User: The target is the ferredoxin-type protein NapF from Stappia: MTLRFDPARRRFLTGRTSQSVSDGPLLPPWLAPEKLAHCTACSACVDVCPTGIVEMQHGRPALSFASGECTFCGACAEACPENLFDREREALPYRPQIAAHCLPRAGIDCQACRDACPQEAIRFPPRRGGPFLPQVTASLCTGCGACVAPCPVSAIALAPMAEETCDA

The starting minibinder is: AQTLYKFYYFLYYRLKRIYKLIRLYKYQVYFIKRRKNKKKNIKNLKEAYYKYRERIIKALKRTRYYIYYYIYRLLA

The two are predicted to dock like this:
């Protein structure tokens, strides 16, 4: 087991980076990570995605929610000639992480992500002393990414569900 | 003073959000029009229009709610 930093933890390679340590690529829905080695980089899944969120990153399919969300249409899974997708697994085992520069956490009312969420998984419980703060109910979230692009300060990114708990 | 400056930044970021939604819609239209299946393009353009229209309407309704809230606080 190597003691080096795990590249999959880098969520922002922008700079590339953005080399956040927990950002392995976000995979298209139902893609089996254990079968990814059989990917031929044919781009069929990229070409068929109706919202344009599937792209090739380093020769592998990955999701970007900067301009859209997953609609769970299954087109990527049906297009793959290598049968890398398993529709019995959870489609998108990712949940939003909301950074500290979120406007309510900086004292400015917002709620853009609540308005965008089709599952009503993001709530803003009443509180005293400032704008209501976002709270994600992971069990209601499908991982679709609809909350990401509307954020005016880009404070939301999807990340794997690192532990089986949503509270920290 | 603090309430007024927070109202200013609230408005600034609400406008930025509306602009961002309009840009996202325009990008989706551009993306859909580049795809080969023109019959599906018509359906997808219609769906994108109603999706973003609804998102913008929701954003405007919440903006209106907060404007009344801040006016109430400023007058109190």
């Amino acid at each position: 087991m190597t003691l080096r930093f795990d590249p999959a933890r880098r969520r922002f390679l922008t700079g590339r980076t953005s080399q956040s340590v927990s950002d392995g690529p976000l995979l298209p829905p139902w893609l089996a990570p254990e079968k990814l080695a059989h990917c031929t980089a044919c781009s069929a899944c990229v070409d068929v995605c109706p919202t344009g969120i599937v792209e090739m990153q380093h020769g592998r399919p990955a999701l970007s929610f900067a301009s859209g969300e997953c609609t769970f249409c299954g087109a990527c899974a049906e297009a793959c000639p290598e049968n890398l997708f398993d529709r019995e697994r959870e489609a998108l085992p990712y949940r939003p992480q909301i950074a500290a520069h979120c406007l309510p956490r900086a004292g400015i009312d917002c709620q853009a992500c609540r308005d965008a969420c089709p599952q009503e998984a993001i709530r803003f419980p009443p509180r005293r002393g400032g704008p209501f703060l976002p709270q994600v109910t992971a069990s209601l979230c499908t991982g679709c990414g609809a909350c990401v692009a509307p954020c005016p300060v880009s404070a939301i990114a999807l990340a794997p569900m690192a532990e089986e708990t949503c509270d920290a | 003073a603090q309430t007024l400056y927070k109202f200013y930044y609230f408005l600034y970021y609400r406008l930025k959000r509306i602009y961002k939604l309009i840009r996202l819609y325009k990008y989706q239209v551009y993306f859909i029009k580049r795809r080969k299946n023109k019959k599906k393009n018509i359906k997808n353009l219609k769906e994108a229009y109603y999706k973003y229209r609804e998102r913008i309407i929701k954003a405007l309704k919440r903006t209106r709610y907060y404007i009344y809230y801040y006016i109430y606080r400023l007058l109190a």

Reply: Nothing here is measured; every structure and every change in binding is a computed prediction.

User: How would you characterise the impact of the binder mutation K16I on the bound state?

Reply: The bound state is predicted to be greatly stabilised. K16 lies against the target's P152 and hydrogen-bonds to its backbone, whereas isoleucine keeps only the packing. The binder's K20 also settles against that proline, giving up a backbone hydrogen bond to target A149. A nonpolar neighbour probably suits the proline ring better. This design becomes the reference, on which further mutations are made.

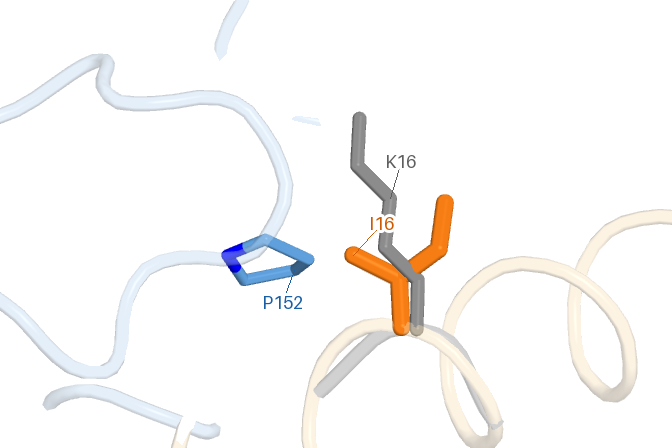
K16I beside target P152, with the old side chain in gray, the new one in orange and the target's residues in blue. The close-ups each come from a single predicted structure, whose polar contacts are dashed; the text follows the consensus of the predictions, so the two can differ.

User: What's the binding verdict on K58G?

Reply: Unfavorable: much weaker predicted binding. K58 rests against target D115, which glycine hardly reaches, and the binder's K20 loses its hydrogen bond to target S154. Besides removing a positive side chain near an acidic one, glycine may loosen the second helix.

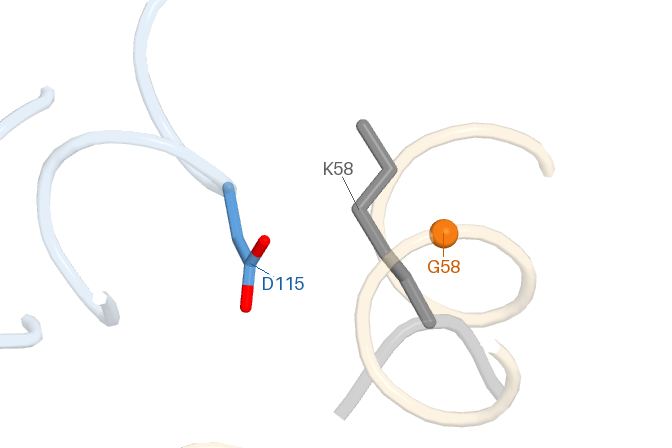
K58G beside target D115.

User: Is the interaction with the target likely to be reinforced by R17K?

Reply: No, it is predicted to be undermined. Both side chains pack against target A112, and lysine even adds a salt bridge to target D115, so the contacts don't explain the loss.

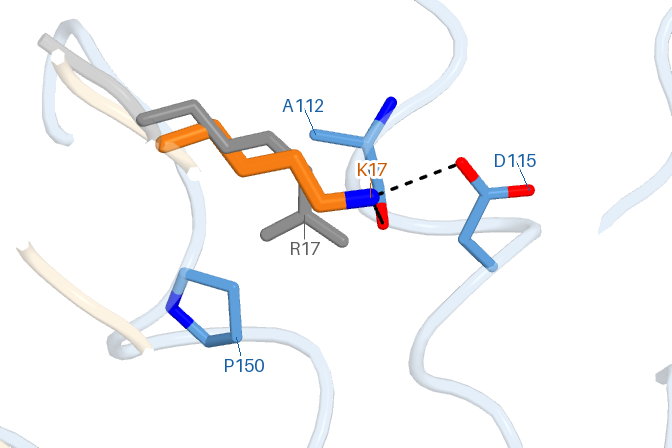
R17K with target A112, D115 and P150.

User: How does N44L stack up against the reference on binding?

Reply: Ahead of it, as modelled. N44, on the second helix, has no lasting contact with the target, and leucine only grazes target P50. However, the binder's I32 and R35 now pack against that proline, while its Q28 loses hydrogen bonds to the backbone of target T51 and S67. The benefit may be indirect, through closer packing around the proline. N44L joins K16I in the reference.

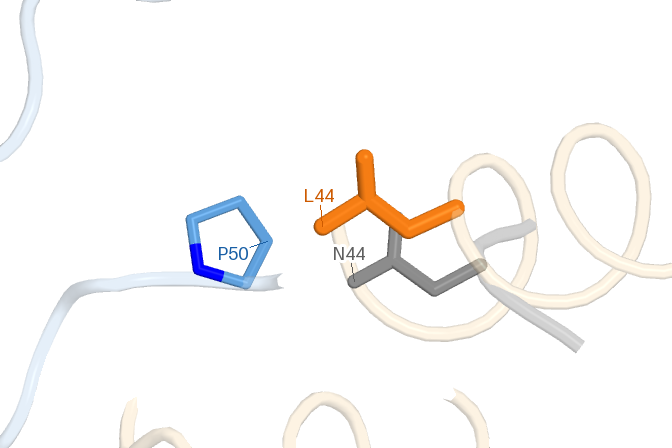
N44L beside target P50.

User: Should R55N be considered a gain-of-binding mutation?

Reply: No, it is predicted to lose a great deal of binding. R55 forms a salt bridge with target E69, and with asparagine the binder can't be placed reliably on the target. A shorter, neutral side chain plausibly removes an electrostatic anchor, though the new contacts are uncertain.

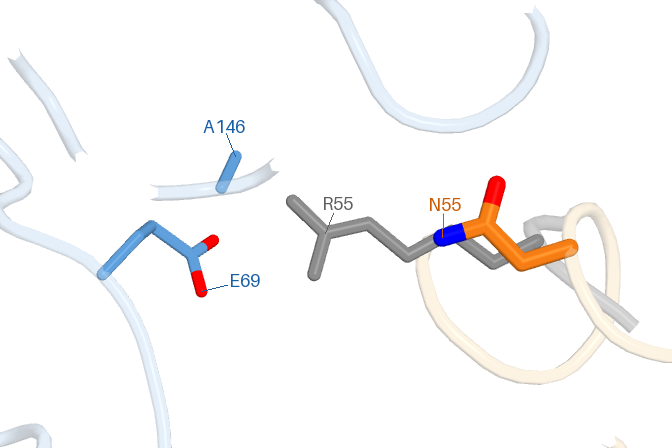
R55N with target E69 and A146.

User: What does F31D do to the bound state?

Reply: It is expected to destabilise it severely. F31 covers target T51 and G52, while the aspartate design has no dependable binding position. Glycine leaves backbone exposed for a flat ring to lie on, and burying a charge there would probably be costly.

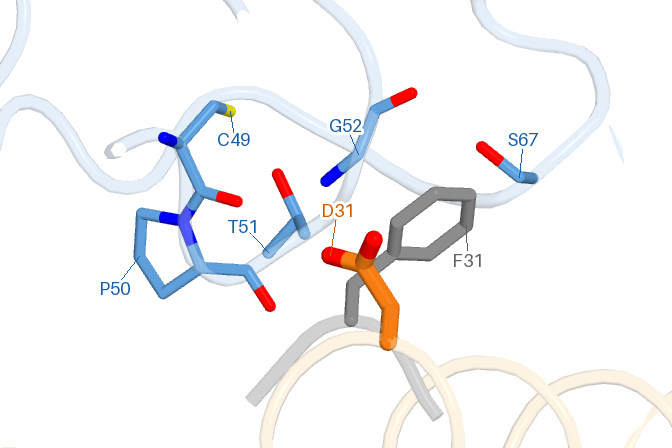
F31D overlaid on the reference's pose, with target C49, P50, T51, G52 and S67.

User: What's the verdict on R34K?

Reply: Unfavorable: weaker computed binding. R34 hydrogen-bonds to the backbone of target V46, while lysine finds no steady partner. Arginine's longer reach may matter here. New packing by the binder's R17 on target D115 and its L21 on target P150 doesn't compensate.

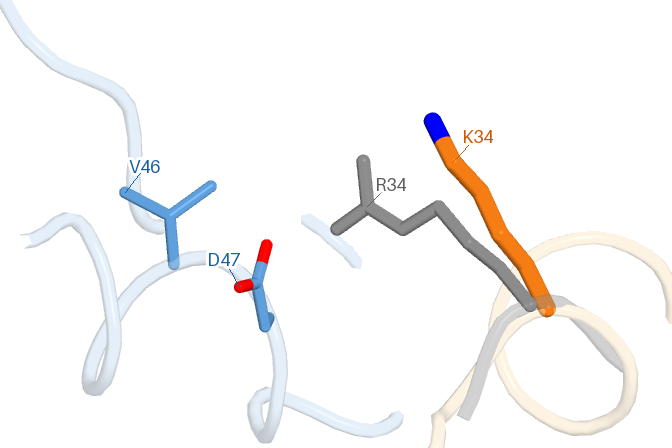
R34K near target V46 and D47.

User: Is Y66H likely to reinforce the interaction?

Reply: No, the prediction has it sharply undermined. Histidine still lies against target D109 but lacks tyrosine's hydrogen bond to target Q111, probably because it is too short. Elsewhere, the binder's L21 gains contact with target P150 and its R35 leaves target V48.

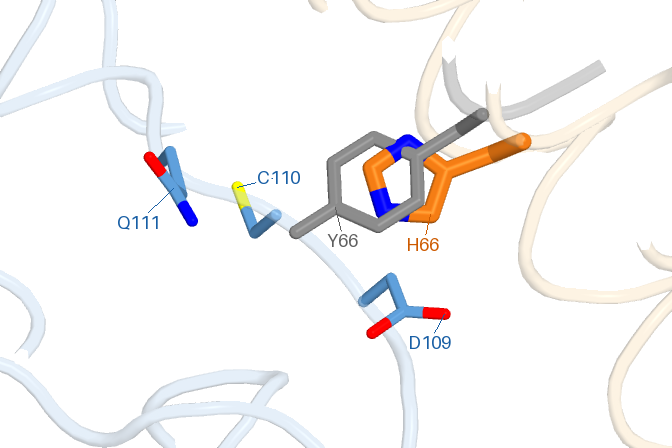
Y66H with target D109, C110 and Q111.

User: How does R17V compare with the reference?

Reply: It comes out ahead on predicted binding. Valine keeps arginine's contact with target A112 and adds target P152, while the binder's L21 gains target P150. This comes despite the binder's K20 and R35 losing their packing on target P152 and V48 respectively, and its K58 losing a backbone hydrogen bond to target D115. The alanine and proline patch seems to prefer a nonpolar side chain to either arginine or lysine. The reference now carries K16I, R17V and N44L.

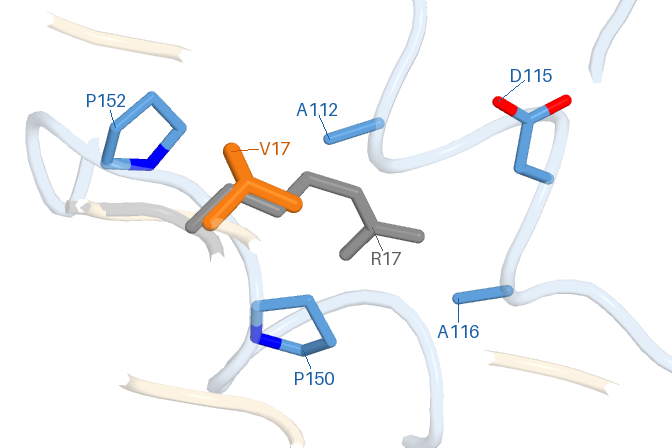
R17V among target A112, D115, A116, P150 and P152.

User: Does V17M count as a gain of binding?

Reply: No, it is computed to be neutral. Methionine keeps target A112 and trades target P152 for P150. The binder's R14 gains a salt bridge to target D115, and its R55 gains packing and a backbone hydrogen bond at target A116, without net benefit. Either nonpolar side chain apparently serves, and valine stays.

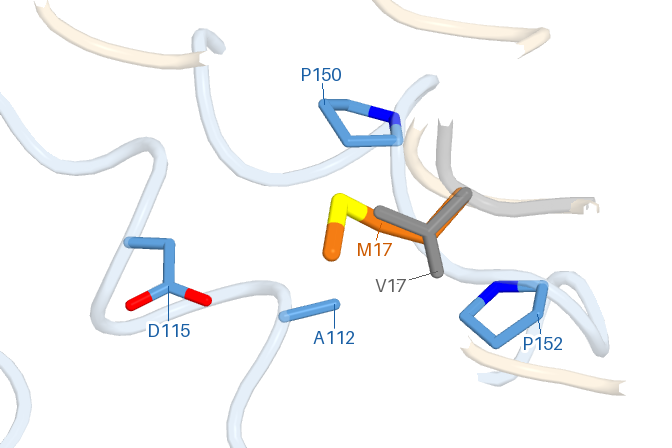
V17M among target A112, D115, P150 and P152.

User: How would you characterise the effect of F10N on the bound state?

Reply: It is destabilised in the prediction. Asparagine replaces the ring's packing against target D109 with a hydrogen bond to that residue's backbone. The binder's Y13 gains contact with target I108, but its R14 and Y66 lose hydrogen bonds to target C110 and Q111 respectively. The ring may help hold this target loop in position for its other partners.

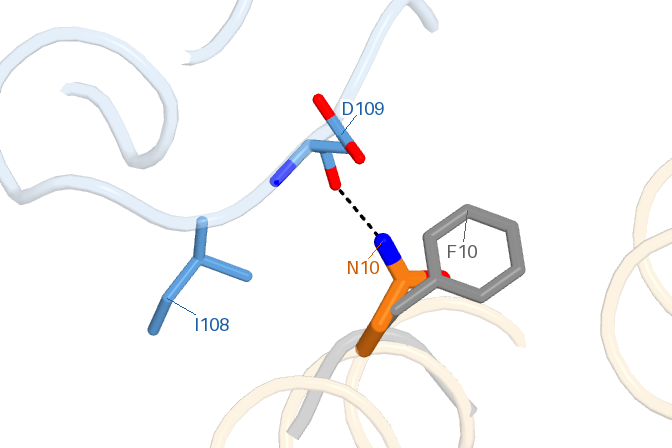
F10N beside target I108 and D109.

User: What's the binding verdict on Y70I?

Reply: Unfavorable: binding is expected to weaken. Y70 hydrogen-bonds to target D109, whereas isoleucine has no hydroxyl to offer and makes no persistent contact. That loss seems to outweigh a hydrogen bond gained between the binder's R34 and the backbone of target V46.

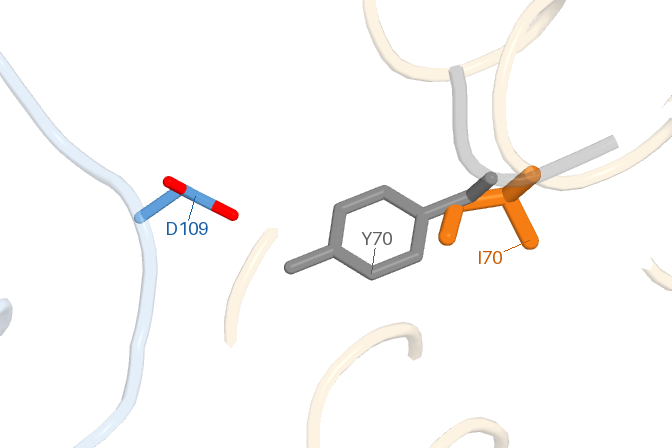
Y70I beside target D109.

User: Is the interaction likely to be reinforced by Y27Q?

Reply: No, it is predicted to stay much as it is. Y27 leans on target S67, while glutamine only brushes target A66 and S67. The ring's packing therefore appears to contribute little, and the reference is unchanged.

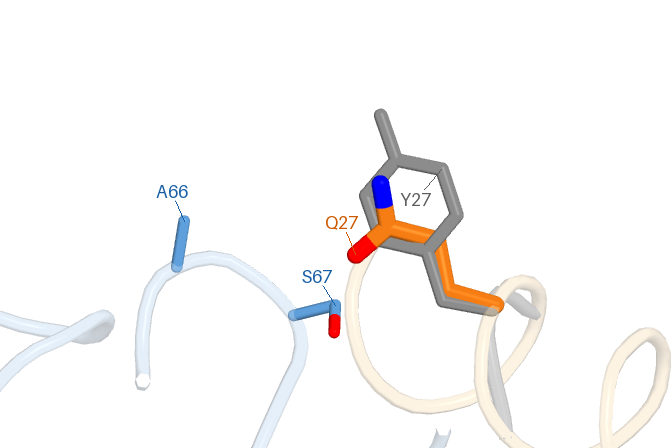
Y27Q near target A66 and S67.

User: How does Y27R stack up against the reference?

Reply: Roughly level in modelled binding. Arginine keeps the packing on target S67 and adds hydrogen bonds to the backbone of target G52 and S67. These may only repay the cost of shedding water and immobilising a flexible side chain. Tyrosine stays.

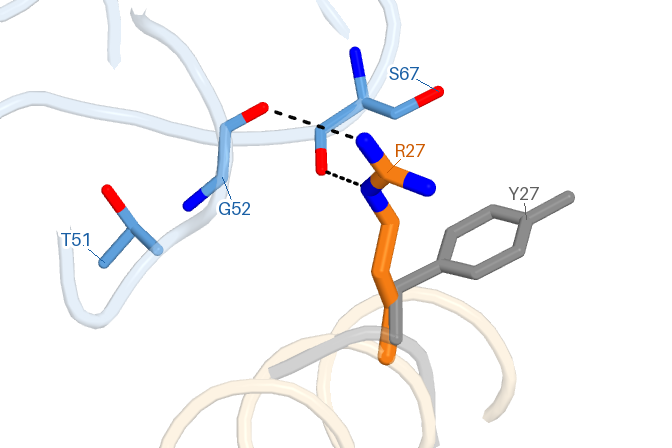
Y27R with target T51, G52 and S67.

User: Should F10Y be considered a gain-of-binding mutation?

Reply: No, its predicted effect is neutral. Tyrosine sits against target D109 as phenylalanine does, and the binder's R34 picks up a backbone hydrogen bond to target V46. Taken with F10N, this suggests that the ring matters and the hydroxyl adds little. The reference keeps F10.

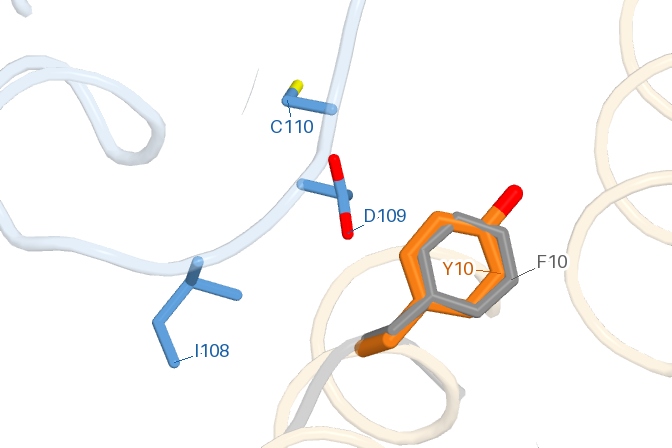
F10Y with target I108, D109 and C110.

User: What is the impact of I32L on the bound state?

Reply: It is essentially unaltered, as computed. I32 packs against target P50, which leucine only skims, but the binder's F31 and L44 close in on that proline. These neighbours probably make up the difference. The mutation is not carried forward.

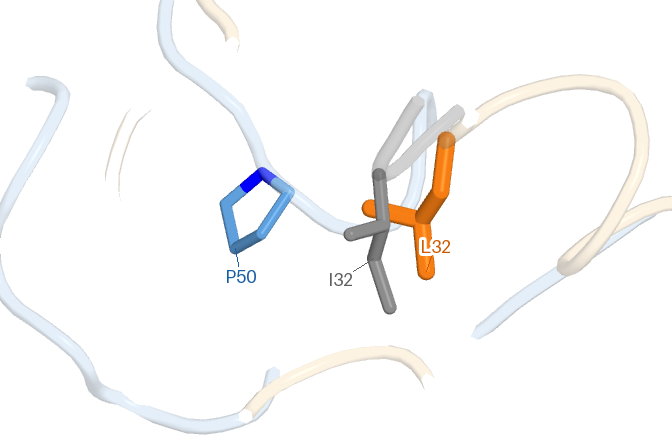
I32L beside target P50.

User: Which design is best overall?

Reply: The one combining K16I, R17V and N44L, which has a confidently modelled interface and is predicted to bind far better than the start. Its sequence is: AQTLYKFYYFLYYRLIVIYKLIRLYKYQVYFIKRRKNKKKNIKLLKEAYYKYRERIIKALKRTRYYIYYYIYRLLA

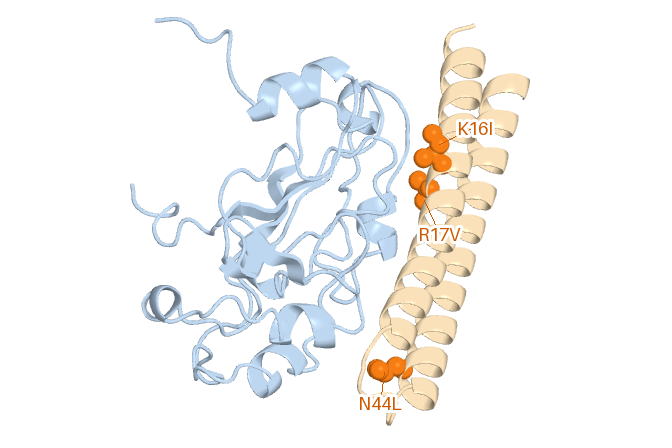
The whole final complex, with the target in pale blue, the binder in pale orange and the side chains that differ from the start as orange spheres.

User: What does this target want from a binder?

Reply: The predictions favor nonpolar side chains around the target's prolines: isoleucine at binder position 16 against target P152, valine or methionine at 17 by target A112, and leucine at 44 near target P50. They also favor aromatic rings at binder position 31, over target T51 and G52, and at 10, against target D109.

On the second helix, they favor long side chains that complement the target's acidic and polar residues. The binder's R55 pairs with target E69 and its K58 lies against target D115, while its Y66 and Y70 hydrogen-bond to target Q111 and D109. Arginine is also preferred to lysine at binder position 34, on the first helix, whereas positions 27 and 32 tolerate the replacements tried.

The changes to avoid in the binder, going by predicted binding, are charged residues at 16, 17 or 31, loss of the ring at 10, and shorter replacements at 55, 58, 66 or 70. An added hydrogen bond or salt bridge is not enough on its own to make the predictions favor a design.